# Mutating a nanobody against a Streptomyces DUF317 protein

The target is a DUF317 domain-containing protein from Streptomyces.

Target sequence: MPSLDLPTTATAAEIITAALAERDITAEFMDEPLIGAGTNTWLDISSDQTATDVDYSRPYVSLYVYTEQTDDASVDRPIESRFDSWRVVVGDGTGRERLAFTAPAPEVDPVVEYIANWLTAPQN

Starting nanobody, numbered sequentially along the chain: QVQLVESGGGLVQAGGSLRLSCAASGRTISDLNMGWFRQAQGKEREFVATINPILGITYYTNSVKGRFTISRDDATNTVYLQMNSLKPEDTAIYYCAARESVGPRGLVSPDFYDYWGQGTQVTVSS

Backbone model:
Amino acid sequence: MPSLDLPTTATAAEIITAALAERDITAEFMDEPLIGAGTNTWLDISSDQTATDVDYSRPYVSLYVYTEQTDDASVDRPIESRFDSWRVVVGDGTGRERLAFTAPAPEVDPVVEYIANWLTAPQN
Amino acid sequence: QVQLVESGGGLVQAGGSLRLSCAASGRTISDLNMGWFRQAQGKEREFVATINPILGITYYTNSVKGRFTISRDDATNTVYLQMNSLKPEDTAIYYCAARESVGPRGLVSPDFYDYWGQGTQVTVSS
Repeated sequence: MPSLDLPTTATAAEIITAALAERDITAEFMDEPLIGAGTNTWLDISSDQTATDVDYSRPYVSLYVYTEQTDDASVDRPIESRFDSWRVVVGDGTGRERLAFTAPAPEVDPVVEYIANWLTAPQN
Repeated sequence: QVQLVESGGGLVQAGGSLRLSCAASGRTISDLNMGWFRQAQGKEREFVATINPILGITYYTNSVKGRFTISRDDATNTVYLQMNSLKPEDTAIYYCAARESVGPRGLVSPDFYDYWGQGTQVTVSS
């Protein structure tokens, strides 16, 4: 868990953003309303950590929690179940994406470690 | 190049069920996010359902959640839409579509889907 004091009602985004910030990693909150109802929410992390906005023509991570009971992807809610999972999707900047890493939702540290290692690895 | 062919449409009474199939060729669906869209007479094409190829994440527009189920069979390179408890407002041409992206961005937007089938008509009578 992150070393910061967060309330028990903290969203998944608040929790992991705090943990990422301890490693000097910046994430951008994204949402996309769905036609008819609902909203996908996730975090984008640029391979260029000096950029102010994610550039999808460069490598990036899209990070979210998958909730099997409701079949949705979000970061704008508290983690409610140990059966929810983090999903780390890597985009290579050419329009291709892959699922690169998953972890149980309460386990934030493995996700942060994966992203930190990804940022230091050679990129295309 | 991915080619998509829908089948399974037809006329059905309200409350009935249909199963749509989308046979993909030219490429395995294991790398593609597959989706179903529909277009009723005089309306814009709208998102119905999607399935992520790696995670198996499914997403549904609210009007069909609980009634429709998207699934896939990698062995036959086919995606399905099981439609139960059909209502007259489900009447539309149903399109199978595929996208290269596997993340959540643009999931419900037709503009983010790269490949399209020709569509299959579903008509639900009252």

All structures and outcomes here are computed predictions, and none has been tested experimentally.

## Step 1: p.Pro104Val

With p.Pro104Val in CDR3, the nanobody is predicted to bind more weakly than its parent, the starting design. Pro104 rests against the target's aromatic Trp42 and Tyr64, whereas the valine variant cannot be placed reliably. Valine is also small and nonpolar, so the missing ingredient may be proline's ring, which restrains the backbone and fits well against aromatic faces. The parent stays.

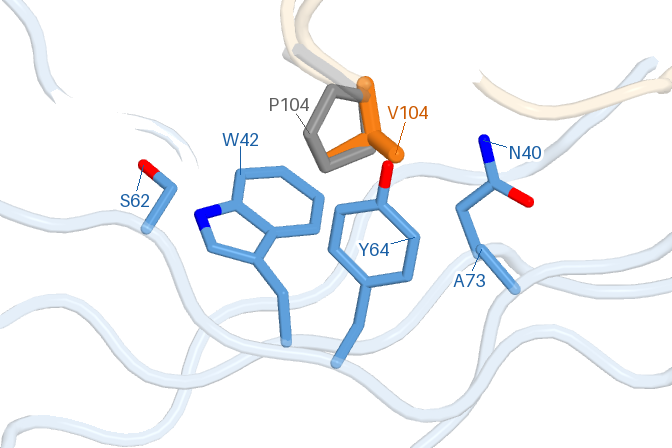
p.Pro104Val near target Trp42 and Tyr64, with the old side chain in gray, the new one in orange and target residues in blue. Only one of the repeated predictions is pictured each time, with dashes for its possible hydrogen bonds; a bond that most other predictions lack is treated as absent in the text.

## Step 2: p.Gly106Asp

Predicted binding weakens with p.Gly106Asp, also in CDR3. The backbone of Gly106 hydrogen-bonds to target Glu32, and with aspartate no dependable complex emerges. A likely reason is that the mutation brings both bulk and negative charge to a close approach with an acidic residue. Glycine is kept.

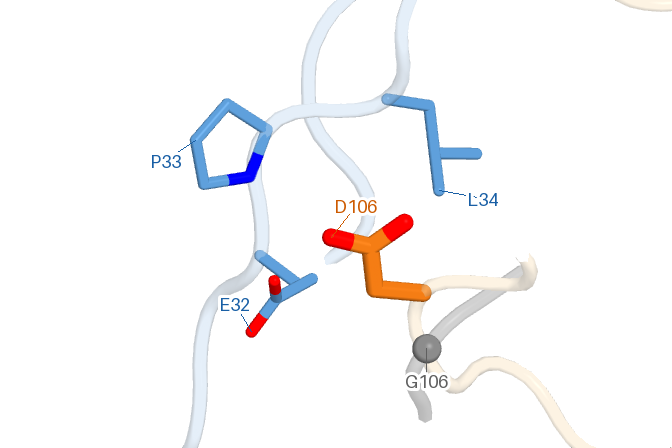
p.Gly106Asp beside target Glu32, Pro33 and Leu34.

## Step 3: p.Arg105Lys

The CDR3 mutation p.Arg105Lys is expected to bind more weakly than the parent. Arg105 lies against target Trp42 and Tyr56, while the lysine variant has no well-defined position. Since both residues are positive, charge alone seems insufficient, and arginine's flat guanidinium group may be the better partner for these rings. The mutation is dropped.

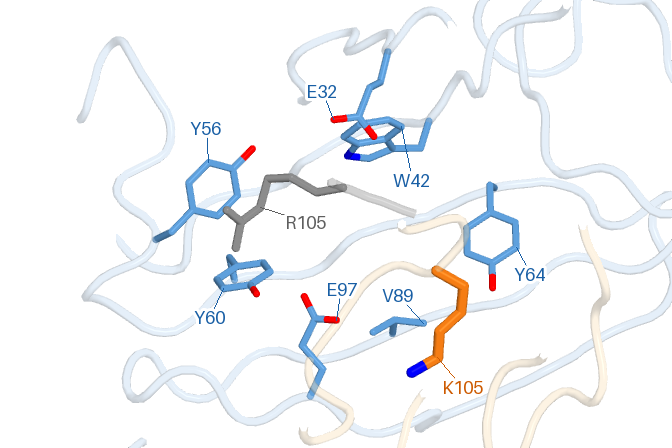
p.Arg105Lys overlaid on the parent's pose, near target Trp42, Tyr56 and Glu97.

## Step 4: p.Ile54Asp

In CDR2, p.Ile54Asp is predicted to bind more tightly. Ile54 leans on target Leu99, which the aspartate only grazes, so the local contact does not explain the gain.

The new interactions are in CDR3. Nanobody Glu100 meets target Arg96 and forms a backbone-to-backbone hydrogen bond with target Glu97, while nanobody Ser101 hydrogen-bonds to the backbone of target Gly95. Giving up a hydrophobic contact may let the neighboring loop settle better. This variant becomes the parent.

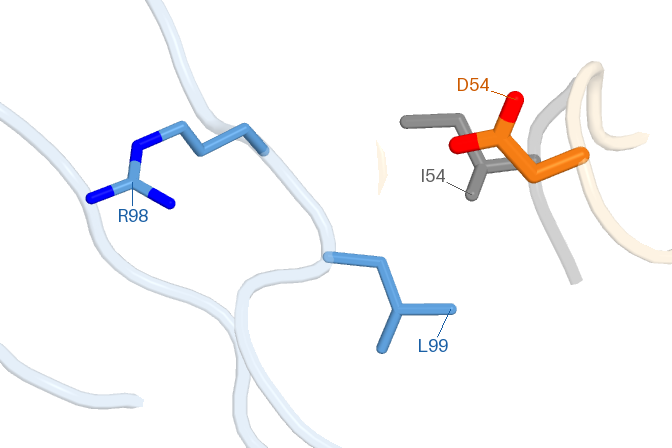
p.Ile54Asp near target Arg98 and Leu99.

## Step 5: p.Val102Asp

Adding p.Val102Asp in CDR3 gives weaker predicted binding. Val102 touches target Glu97 and Arg98 and hydrogen-bonds to Glu97 through its backbone. Asp102 retains a backbone bond to Glu97, contacts Arg98 and Leu99, and bonds to the Leu99 backbone.

Elsewhere, nanobody Ser101 trades its bond to target Gly95 for one to Glu97, and nanobody Tyr59 loses contact with target Leu34. That loss, or the cost of placing a carboxylate near Glu97, may outweigh the new hydrogen bonding. Valine remains.

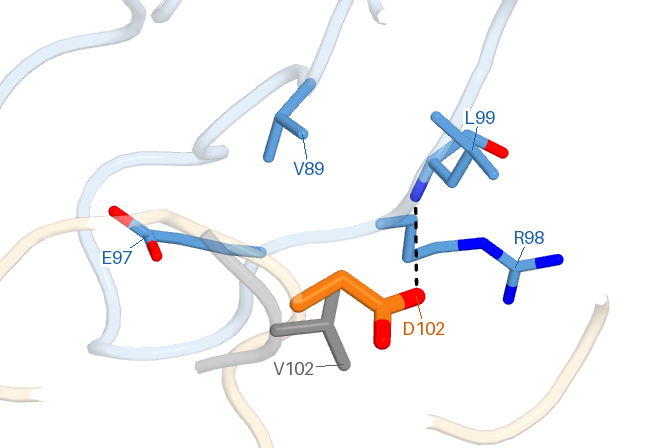
p.Val102Asp beside target Glu97, Arg98 and Leu99.

## Step 6: p.Gly106Glu

With p.Gly106Glu, the nanobody is predicted to bind much more weakly. The parent's Gly106 again makes a backbone hydrogen bond to target Glu32, and the variant yields no trustworthy arrangement. Both acidic replacements fit the idea of repulsion from Glu32, although crowding or a need for glycine's flexibility would explain them too. The parent is unchanged.

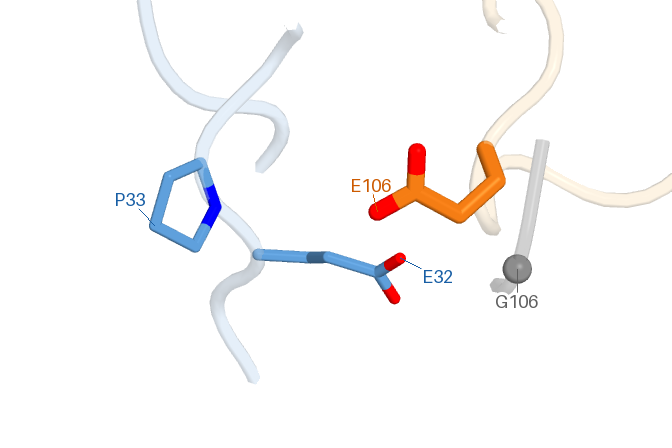
p.Gly106Glu next to target Glu32 and Pro33.

## Step 7: p.Ile57Lys + p.Gly103Asn

Together, p.Ile57Lys + p.Gly103Asn are predicted to tighten binding, and the nanobody shifts on the target. In CDR2, Ile57 contacts target Tyr66, whereas Lys57 lies against target Asp71, hydrogen-bonds to it through the backbone and forms a salt bridge with Asp72. A positive side chain is a natural match for this acidic stretch.

In CDR3, Gly103 offers only a backbone bond to target Glu97. Asn103, whose amide can both donate and accept hydrogen bonds, bonds to target Ser62 and Glu97 and also touches Val89.

In the new pose, nanobody Asn52 and Leu55 engage target Asp71, and nanobody Tyr59 reaches target Ala37. Target Arg96 loses its contact and salt bridge with nanobody Glu100, but also its unfavorable proximity to nanobody Arg27. This step cannot divide the credit between the mutations, and both are carried forward.

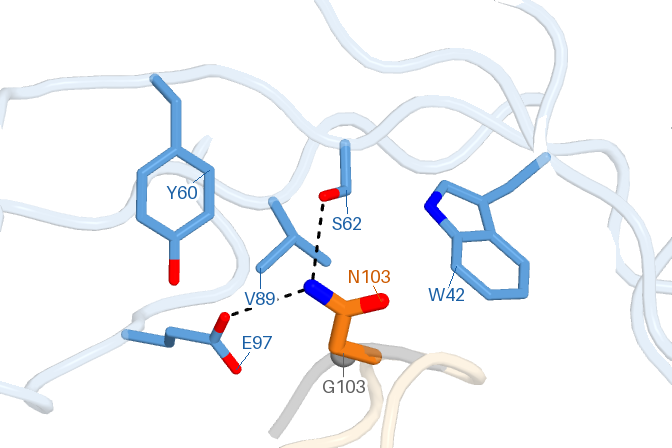
p.Gly103Asn among target Ser62, Val89 and Glu97.

## Step 8: p.Lys57Ile

Reverting position 57 with p.Lys57Ile leads to much weaker predicted binding. The parent's Lys57 engages target Asp71 and Asp72, and without it the nanobody's placement becomes uncertain. In this background, Asn103 is evidently not enough and the lysine appears to anchor the shifted pose. Lys57 stays in the parent.

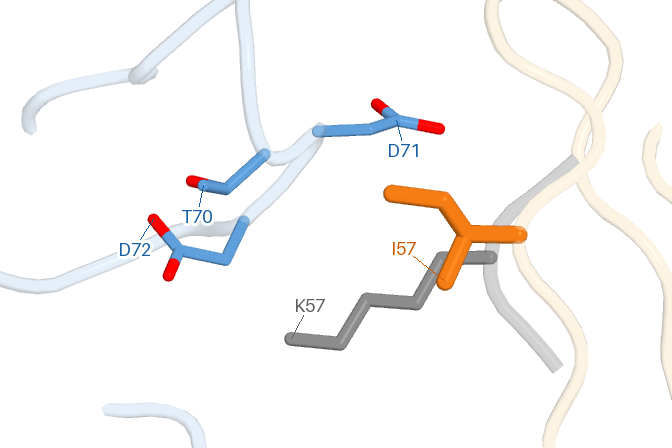
p.Lys57Ile beside target Thr70, Asp71 and Asp72.

## Step 9: p.Leu107Lys + p.Val108Met

The CDR3 pair p.Leu107Lys + p.Val108Met is expected to bind more tightly. Leu107 sits against target Leu34, while Lys107 only brushes target Glu32, Leu34 and Asn40. Its neighbor changes in the opposite way: Val108 scarcely reaches Glu32 and Leu34, but Met108 settles against Leu34 and Ile35. Nanobody Pro104 also gains a backbone hydrogen bond to target Asn40.

The longer, flexible methionine plausibly takes over the hydrophobic patch, while lysine adds positive charge near an acidic surface. Neither mutation is tested alone, and the pair enters the parent.

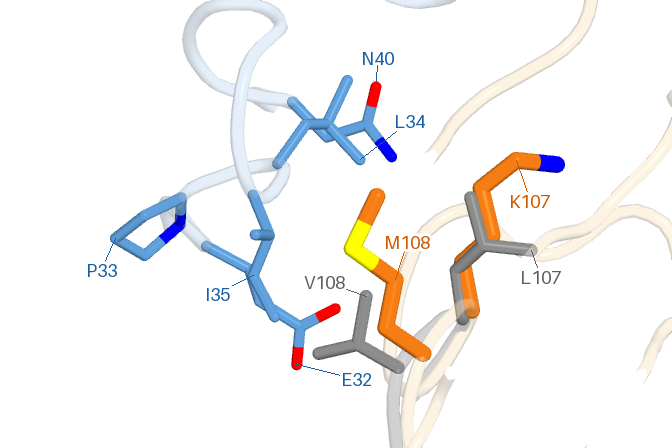
p.Leu107Lys + p.Val108Met near target Glu32, Leu34, Ile35 and Asn40.

## Step 10: p.Pro104Phe

Predicted binding is much weaker with p.Pro104Phe. The parent's Pro104 nestles among target Asn40, Trp42, Tyr64 and Ala73, with its backbone bonded to Asn40. The phenylalanine variant finds no convincing fit. Its ring may be too large for this site, and, like valine, it lacks proline's backbone restraint. Proline is retained.

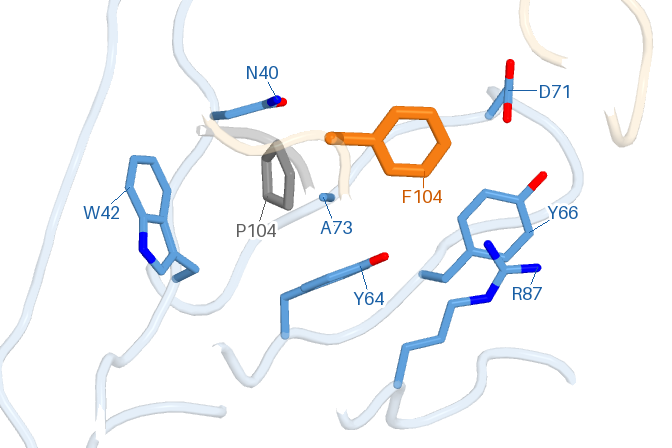
p.Pro104Phe among target Asn40, Trp42, Tyr64 and Ala73.

## Step 11: p.Lys57Ile

Applied to the parent that now carries Lys107 and Met108, p.Lys57Ile is predicted to bind more tightly. Lys57 hydrogen-bonds with target Thr70 and Asp71 and forms a salt bridge with Asp72. Ile57 gives up these polar interactions and simply rests against Thr70 and Asp71.

The rest of CDR2 adjusts. Nanobody Asn52 moves its hydrogen bond from the backbone of target Asp71 to the side chain, and nanobody Tyr59 bonds to that backbone. Nanobody Asp54 leaves target Tyr66 and exchanges one like-charged neighbor, target Asp71, for another, Glu68.

The same mutation has the opposite outcome in step 8, and the two parents differ only at positions 107 and 108. Those CDR3 changes may secure the pose well enough that the lysine is no longer needed, leaving CDR2 free to fit better around Asp71. The reversion is adopted.

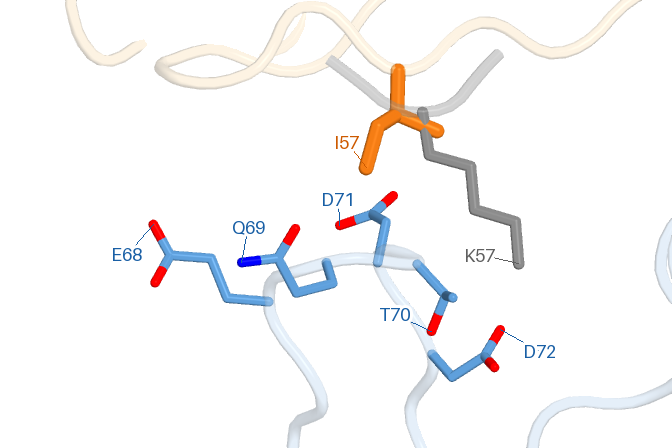
p.Lys57Ile near target Glu68, Thr70, Asp71 and Asp72.

## Step 12: p.Asn52Leu + p.Arg105Val

Combining p.Asn52Leu + p.Arg105Val sharply weakens predicted binding. In the parent, Asn52 in CDR2 hydrogen-bonds to target Asp71, and Arg105 now adds a salt bridge with target Glu97 to its contacts with Trp42 and Tyr56. The variant has no reliable pose. Neither nonpolar side chain can supply these polar interactions, so either mutation could be responsible. Both are discarded.

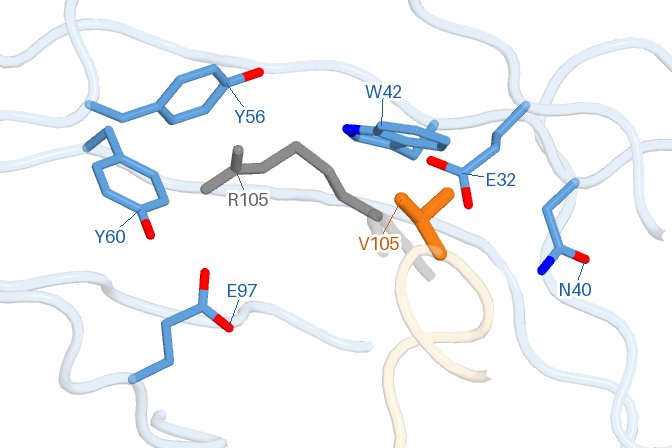
p.Arg105Val overlaid on the parent's pose, near target Trp42, Tyr56 and Glu97.

## Step 13: p.Arg105Tyr

On its own, p.Arg105Tyr is predicted to bind much more weakly. Arg105 contacts target Trp42 and Tyr56 while pairing with Glu97, and the tyrosine variant cannot be positioned with confidence. Lysine offers charge without a flat group, and tyrosine a flat group without charge, which suggests that the site wants both. Arginine stays.

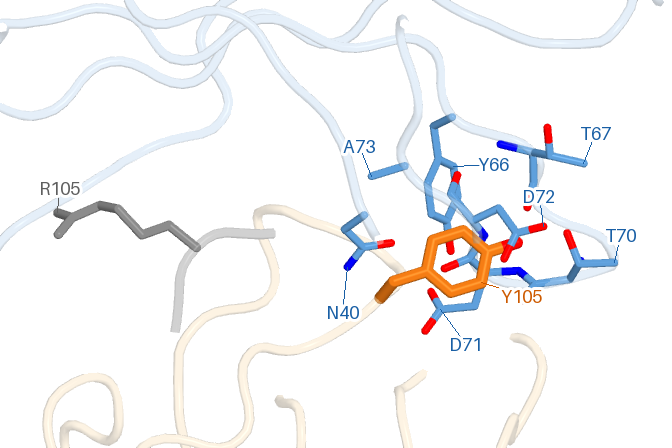
p.Arg105Tyr overlaid on the parent's pose, with target Asn40, Tyr66, Asp71 and Asp72.

## Step 14: p.Tyr59Asp + p.Pro104Val

Much weaker binding is expected for p.Tyr59Asp + p.Pro104Val, and the pose shifts. Tyr59 in CDR2 contacts target Ala37 and hydrogen-bonds to both the backbone and side chain of target Asp71. Asp59 instead sits near the like-charged target Asp72. Val104 keeps proline's contacts with target Tyr64 and Ala73, adds Tyr66 and a backbone bond to Tyr64, but leaves Asn40 and Trp42.

Nanobody Lys65, Ser101 and Val102 also lose interactions with target Gly36, Glu97 and Tyr64, respectively. Charge repulsion and a displaced CDR3 could both contribute. The parent stands.

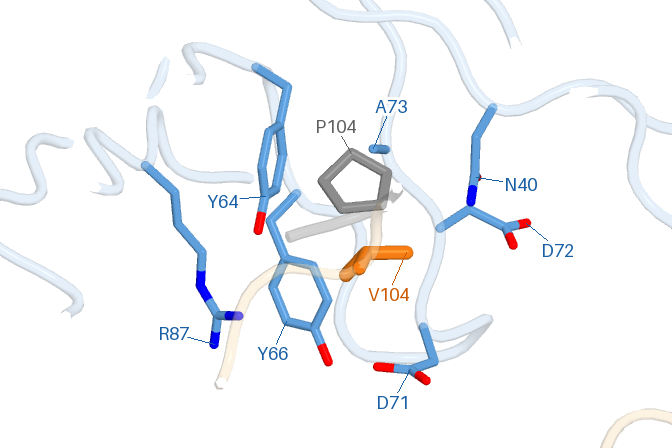
p.Pro104Val near target Asn40, Tyr64, Tyr66 and Ala73.

## Step 15: p.Asn52Gln + p.Pro104Ser

The variant p.Asn52Gln + p.Pro104Ser is predicted to bind much more weakly. The parent's Asn52 bonds to target Asp71 and its Pro104 fills the site by target Trp42 and Tyr64, but the variant's placement is unresolved. Glutamine's extra length may misplace the amide, and serine has neither proline's rigidity nor its nonpolar surface. The effects cannot be separated, and neither mutation is kept.

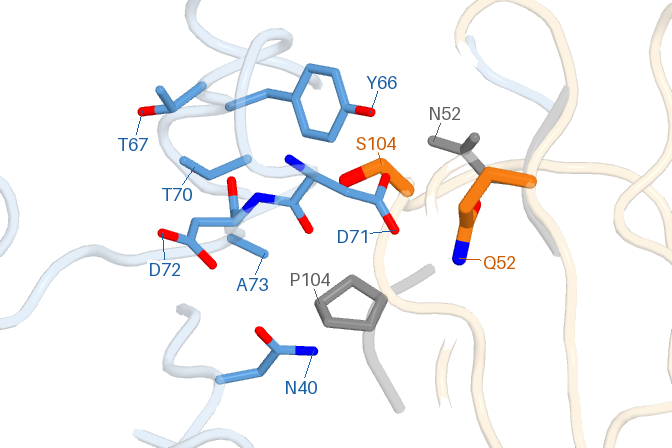
p.Asn52Gln + p.Pro104Ser overlaid on the parent's pose, with target Asn40, Tyr66, Asp71 and Ala73.

## Step 16: p.Tyr59Arg + p.Arg105Tyr

With p.Tyr59Arg + p.Arg105Tyr, predicted binding is much weaker. The parent uses Tyr59 against target Ala37 and Asp71, and Arg105 against target Trp42, Tyr56 and Glu97. The variant gives no credible complex. Arginine at 59 might seem suited to the nearby acids, but it does not rescue Tyr105, which alone causes a large predicted loss. Its own effect remains unknown, and the parent is retained.

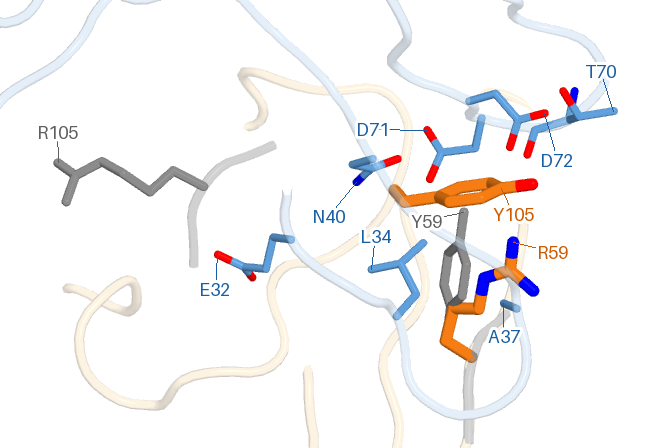
p.Tyr59Arg + p.Arg105Tyr overlaid on the parent's pose, with target Glu32, Ala37, Asp71 and Asp72.

## The final design

The best design comes from step 11 and carries p.Ile54Asp + p.Gly103Asn + p.Leu107Lys + p.Val108Met, with position 57 back to isoleucine. It is predicted to bind much more tightly than the starting nanobody, through a confidently modelled interface.

Final sequence: QVQLVESGGGLVQAGGSLRLSCAASGRTISDLNMGWFRQAQGKEREFVATINPDLGITYYTNSVKGRFTISRDDATNTVYLQMNSLKPEDTAIYYCAARESVNPRGKMSPDFYDYWGQGTQVTVSS

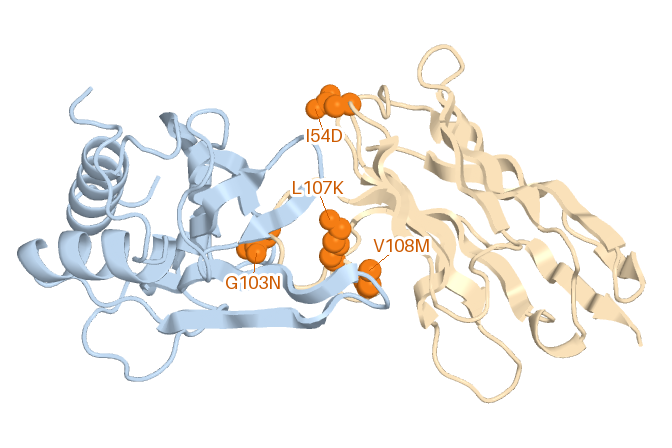
The whole final complex, with the target in pale blue, the nanobody in pale orange and side chains that differ from the start as orange spheres.

## What the predictions favor against this target

The predictions favor a CDR3 that matches both the aromatic and the acidic residues on the target's strands. Its central features are a compact, rigid Pro104 against target Trp42 and Tyr64, an Arg105 that meets target Trp42, Tyr56 and Glu97, and a Gly106 whose backbone reaches target Glu32. Around these, the best design has nonpolar Val102 on target Leu99, and polar Ser101 and Asn103 hydrogen-bonding to target Glu97.

Lys107 and Met108 are favored as a pair. In the final model, the lysine bonds to target Glu32 through its backbone and forms a salt bridge with target Asp71. The methionine covers target Leu34 and Ile35, with nanobody framework residue Phe47 also touching Ile35.

CDR2 centers on target Asp71, with Asn52 and Tyr59 supplying hydrogen bonds, though neither is mutated alone. Position 57 depends on context: lysine is preferred before the changes at 107 and 108, and isoleucine afterward. Asp54 is favored over isoleucine in the early pose, but ends near target Glu68 and may not be optimal there.

The predictions argue against replacing nanobody Pro104 or Arg105, even with similar residues, and against acidic side chains at 102 and 106. Aspartate at 59 is also suspect, given its approach to target Asp72.